# Designing a minibinder against UPF0213 protein EH105704_02_02120

The target is the bacterial UPF0213 protein EH105704_02_02120.

Target sequence: MNCWFLYLIRTADNRLYTGITTDTQRRLLQHQAGKGARALRGKGELTMVFTEKIGERSLALRIEYRIKQLPKQEKERLVAGEVALTDLFADLPAPAIRND

Starting binder: RINIRKLLVQAFNEFDEYVEDGDSEYEDARDDFRSDEFIAEDGNKATIYRYYLAAAKAALKFAKRVVKGKKRERLERKFRRAIRELERLLREQ

Predicted starting complex, target first:
Amino acid sequence: MNCWFLYLIRTADNRLYTGITTDTQRRLLQHQAGKGARALRGKGELTMVFTEKIGERSLALRIEYRIKQLPKQEKERLVAGEVALTDLFADLPAPAIRND
Amino acid sequence: RINIRKLLVQAFNEFDEYVEDGDSEYEDARDDFRSDEFIAEDGNKATIYRYYLAAAKAALKFAKRVVKGKKRERLERKFRRAIRELERLLREQ
């Protein structure tokens, strides 16, 4: 029933954090307030630089796992729109990515 | 490292069947174990193991709270074993 999103947050020291959530605004506010992931506490201003609607949780988890393992350069290409999630997951059908 | 991470992913998938969306304690625990790529930019294995250890302990707590019966017992055994292995690895650092 809930729809899951993949997101990337950029920290003030220019690092990228990958996560999933059902509510990107709520989760960003939690991270910014120092309540979310410990790795993001004390990292200054957090900017959500990528969001994508995924759909089902199991698919979102698989995508998150794969994205977290990418080199930063590849994550930056995703943020910049130079690659799409479907380019990265051609071997995993992703019905939720075609969301309209 | 991969086996422990895969176990954590599988366990939190199981917890999702029982935990309501918006449970910040649960989201925090999940995000802590999945912060390894963010931490690994420093290349420090001990730091990664400490995060995994914290996540495994949290997973044990969640298994006790939300999973029932034989599945809970299997998860508890797996995480107790993972915790022992992580503690061993940290002593070797």

All structures and binding effects here are computed, not measured.

## Step 1: E37D and D42Y

Together, binder mutations E37D and D42Y score above the starting design and become the incumbent. In helix 2, the shorter D37 keeps the packing and salt bridge with target K68 and adds a bridge to K75. Loop position 42, previously without a lasting contact, now rests a tyrosine against target R15. Elsewhere, binder E27 gains a bridge to target R27, while binder D16 loses its bridge to target R57. Either mutation could account for the gain.

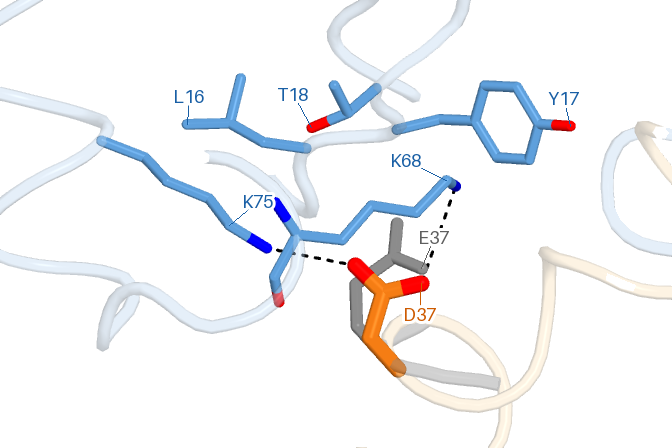
E37D near target L16, Y17, T18, K68 and K75, with the old side chain gray, the new one orange and target residues blue. In every panel, a dashed line is a polar contact in that particular model; only those that persist from model to model count as bonds in the text.

## Step 2: D16E and A54R

Computed binding goes down with D16E and A54R, so neither is kept. In the incumbent, the backbone of D16 in helix 1 hydrogen-bonds to target R57, and A54 in helix 3 lies against target R38. The variant cannot be placed reliably. An arginine beside R38 may cause crowding or repulsion, but D16E could also contribute.

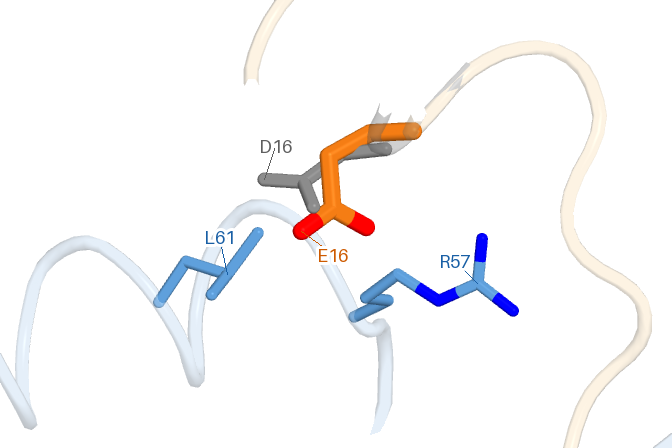
D16E beside target R57 and L61.

## Step 3: S35Y

S35Y is a predicted loss and is dropped. Binder S35, in helix 2, only grazes target Y17, A39 and K68. The space may be too tight for an aromatic ring, though the variant's position is too uncertain to confirm this.

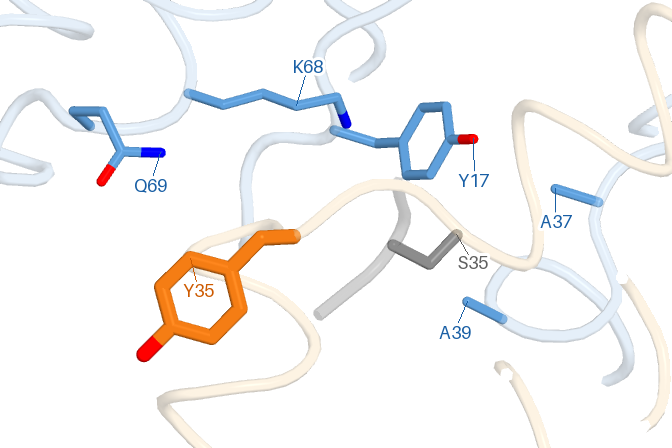
S35Y overlaid on the earlier pose, among target Y17, A37, A39, K68 and Q69.

## Step 4: E41R

E41R scores far below the incumbent. Binder loop residue E41 lies against target R15 and forms a salt bridge with it. No dependable arrangement emerges for the variant, but reversing the charge plausibly turns that attraction into repulsion.

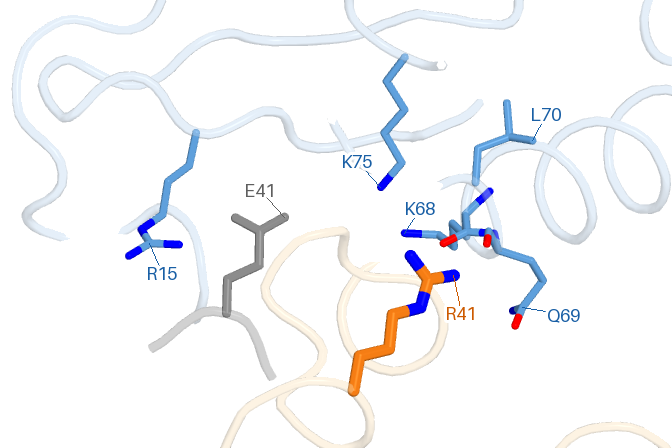
E41R overlaid on the earlier pose, with target R15, K68, Q69, L70 and K75.

## Step 5: F38D

F38D is predicted to destabilize the complex greatly and is discarded. Binder F38, in helix 2, nestles among target T11, R15, L16, Y17 and A39. With aspartate there, the binding mode becomes uncertain. A small, charged group probably cannot replace a ring on this largely nonpolar patch.

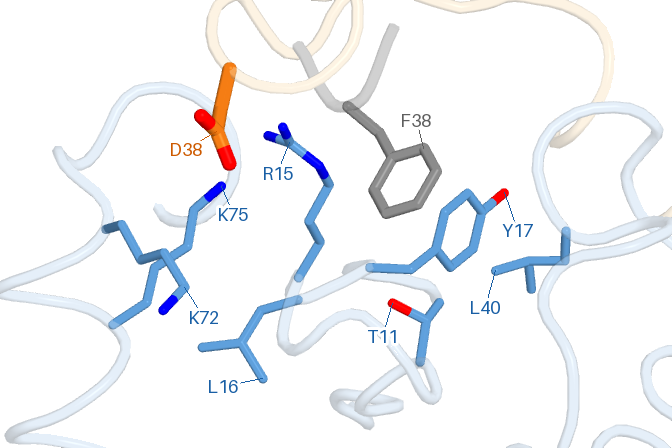
F38D overlaid on the earlier pose, near target residues including T11, R15, L16 and Y17.

## Step 6: D37W

The modelled interaction gets weaker with D37W, so the binder keeps D37. The aspartate bridges target K68 and K75, whereas tryptophan finds no lasting partner. Binder E27 also loses its hold on target T21. Removing the acid from these lysines is a likely cause of the loss.

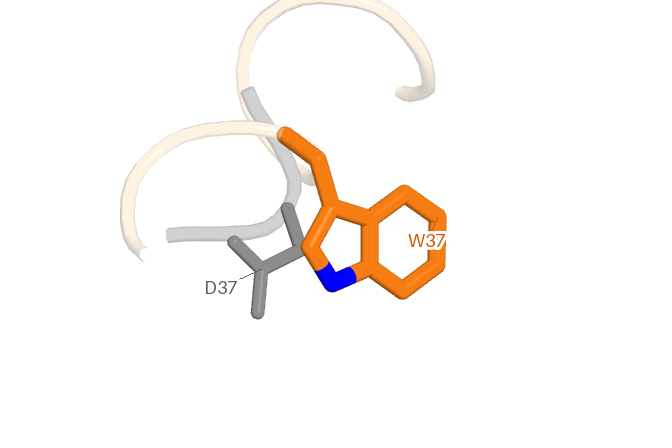
D37W with the old binder overlaid on the new pose and no target residue near enough to draw.

## Step 7: D32E

D32E brings a large predicted loss, and the incumbent stands. Binder D32, in helix 2, engages target R38 through packing, a salt bridge and a hydrogen bond to its backbone. The variant has no trustworthy placement. Since the charge is unchanged, side-chain length may be what matters.

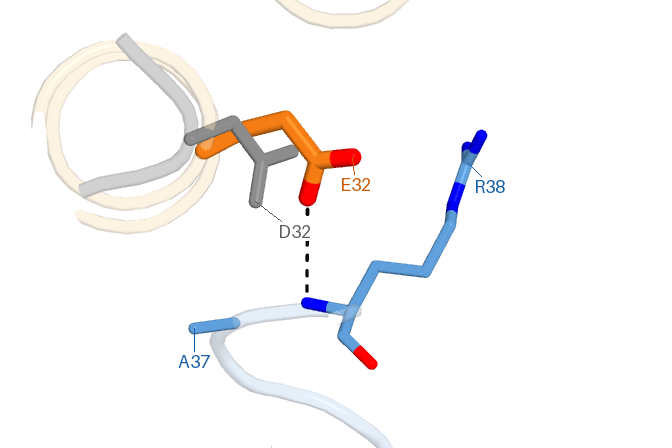
D32E beside target A37 and R38.

## Step 8: D32Q and E41D

With D32Q and E41D, computed binding goes down sharply, and both are dropped. Glutamine lengthens and neutralizes the side chain facing target R38, while aspartate shortens the acid facing target R15. Either could disrupt a salt bridge, but the new contacts are uncertain and the effects cannot be separated.

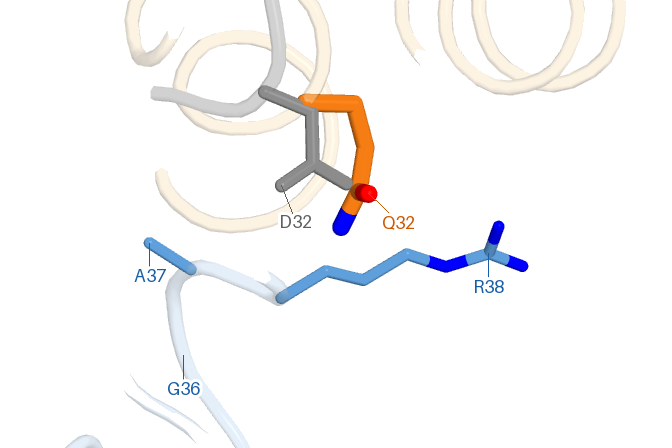
D32Q beside target G36, A37 and R38.

## Step 9: A58G

A58G is predicted to stabilize the complex and joins the incumbent. Neither residue at this helix 3 position makes a lasting target contact. Elsewhere, binder I39 now meets target A39, and binder Y51 hydrogen-bonds to the backbone of target R38. Removing the methyl group may let the helices settle differently.

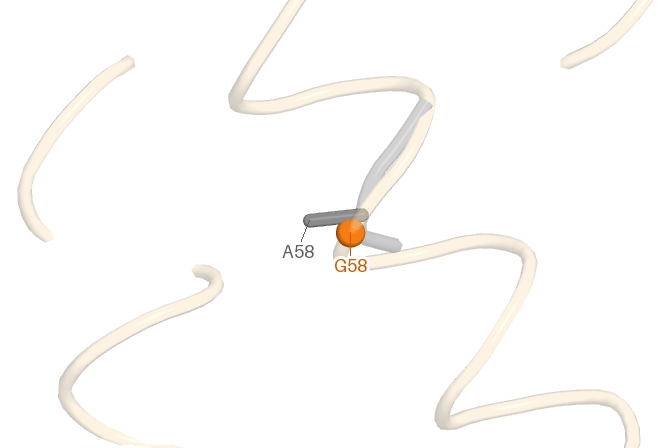
A58G, with no target residue close enough to show.

## Step 10: R30K and E41F

The combination of R30K and E41F scores far below the incumbent. Beforehand, binder R30 in helix 2 only brushes target L61, and binder E41 by now only brushes target R15. The variant cannot be positioned with confidence, and such light contacts do not explain so large a loss.

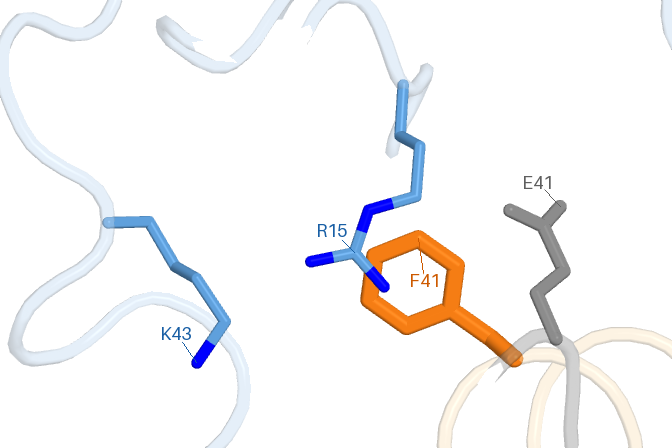
E41F overlaid on the earlier pose, near target R15 and K43.

## Step 11: D32E

Tried on the updated incumbent, D32E again gives a large predicted loss and is rejected. This time the glutamate retains the packing, salt bridge and backbone hydrogen bond with target R38, so the contacts do not explain the result. The longer side chain may make them with poorer geometry.

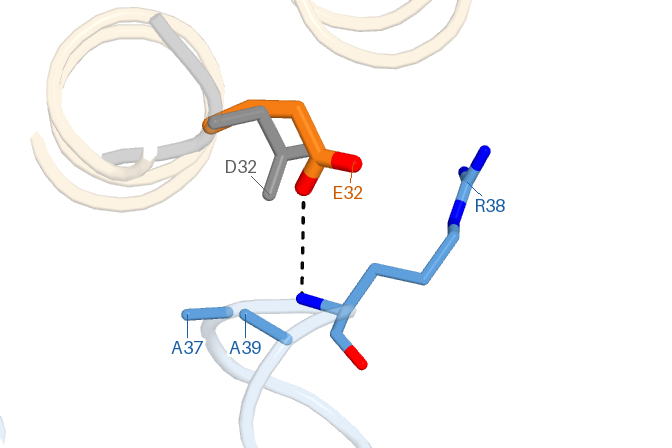
D32E beside target A37, R38 and A39.

## Step 12: V9R

Computed binding goes up with V9R, which is carried forward. Neither valine nor arginine at this helix 1 position contacts the target consistently. Binder D21 gains hydrogen bonds to target W4 and the backbone of target N2, but how the mutation brings this about is unclear.

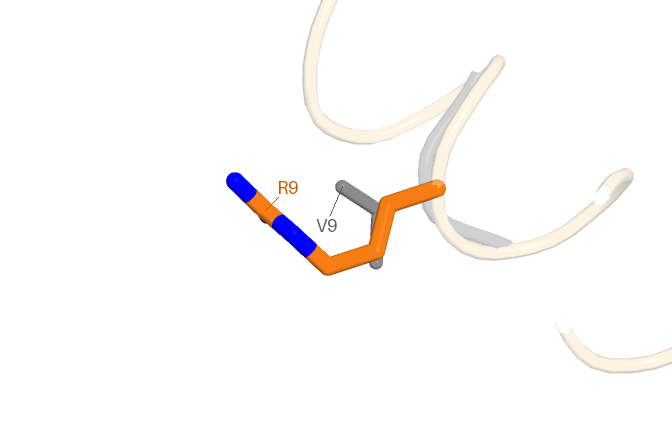
V9R, with no target residue within drawing range.

## Step 13: D21I and E27S

D21I and E27S make the modelled interaction much weaker, and neither is kept. In the binder's loop, isoleucine gives up the hydrogen bonds to target N2 and W4. In helix 2, E27 bridges target R26 and R27, hydrogen-bonds to T21 and the T22 backbone, and lies against W4. Serine merely skims R27. New salt bridges elsewhere, to target R57 and E64, apparently do not compensate, and either mutation could be responsible.

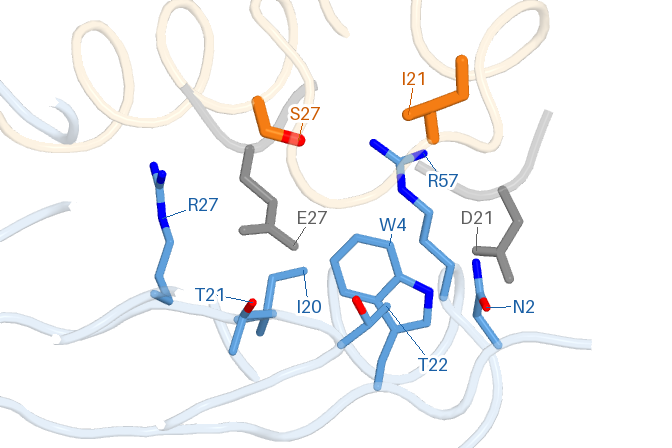
E27S and D21I among target N2, W4, I20, T21, T22, R27 and R57.

## Step 14: R34M

R34M is predicted to destabilize the complex severely, so R34 stays in binder helix 2. Methionine preserves the packing against target K68 and the hydrogen bond to it from the binder backbone, but loses the salt bridge to target E64. This suggests that the charge matters, although binder Y26 and E27 also come away from target W4.

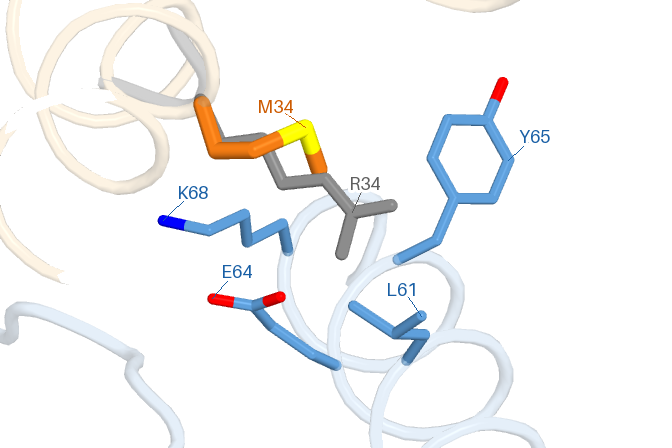
R34M near target L61, E64, Y65 and K68.

## Step 15: R30H

R30H scores below the incumbent. Where the binder's arginine only grazes target L61, histidine sits against target E64 and hydrogen-bonds to it. However, hydrogen bonds from binder D21 to target W4 and from the binder V19 backbone to target R57 disappear. These shifts may outweigh the local gain.

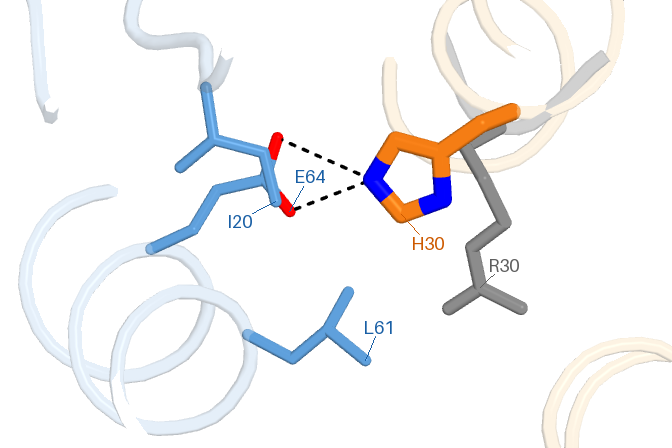
R30H near target I20, L61 and E64.

## Step 16: E27V

E27V causes a large predicted loss and is not adopted. Valine makes only glancing contact with target R27, giving up the glutamate's salt bridges and hydrogen bonds. Binder D21 also loses its hydrogen bonds to target N2 and W4. This single mutation, consistent with step 13, suggests that position 27 needs glutamate's charge and reach.

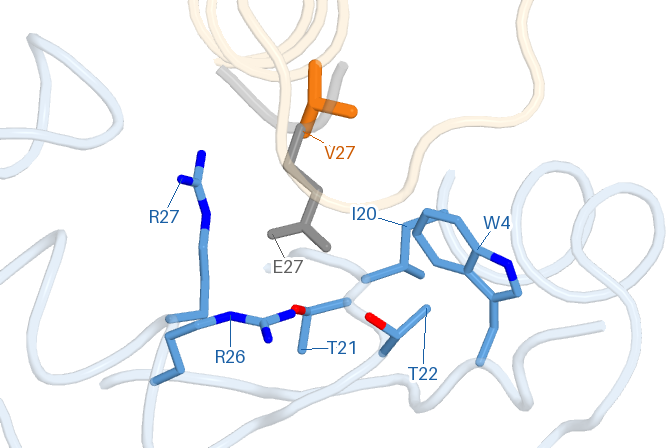
E27V among target W4, I20, T21, T22, R26 and R27.

## The final design

The best design is the incumbent from step 12, carrying V9R, E37D, D42Y and A58G. It scores far above the start, and its interface is predicted with confidence.

Final binder: RINIRKLLRQAFNEFDEYVEDGDSEYEDARDDFRSDDFIAEYGNKATIYRYYLAAAKGALKFAKRVVKGKKRERLERKFRRAIRELERLLREQ

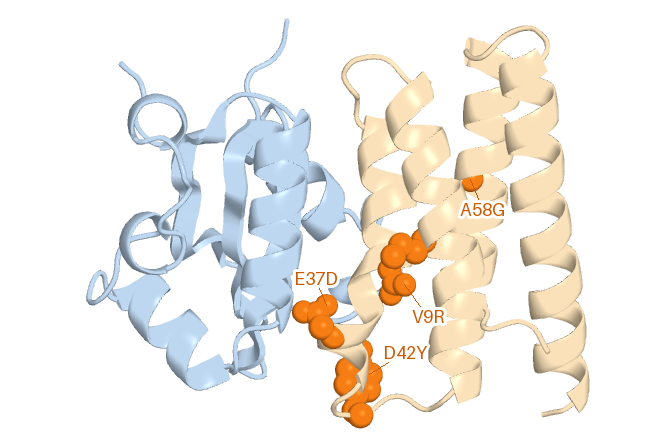
The final complex, with the target pale blue, the binder pale orange and side chains that differ from the start as orange spheres.

## What this target wants from a binder

The predictions favor an interface carried by binder helix 2, with acids matched to the target's basic residues: glutamate at 27 for R26 and R27, aspartate at 32 for R38, and aspartate at 37 for K68 and K75. They also favor arginine at 34 opposite target E64, and phenylalanine at 38 on the patch around target L16, Y17 and A39.

Around this core, they support keeping binder R30, a small residue at 35 and glutamate at 41. Binder D21 and Y42 make plausible contacts, but neither is tested alone. Binder R9 and G58 appear to help indirectly.

The predictions disfavor removing or reversing paired charges, adding a bulky ring at 35 or 37, and replacing the ring at 38 with an acid. Even lengthening D32 to glutamate carries a large predicted cost, so matching the charge seems not to be enough.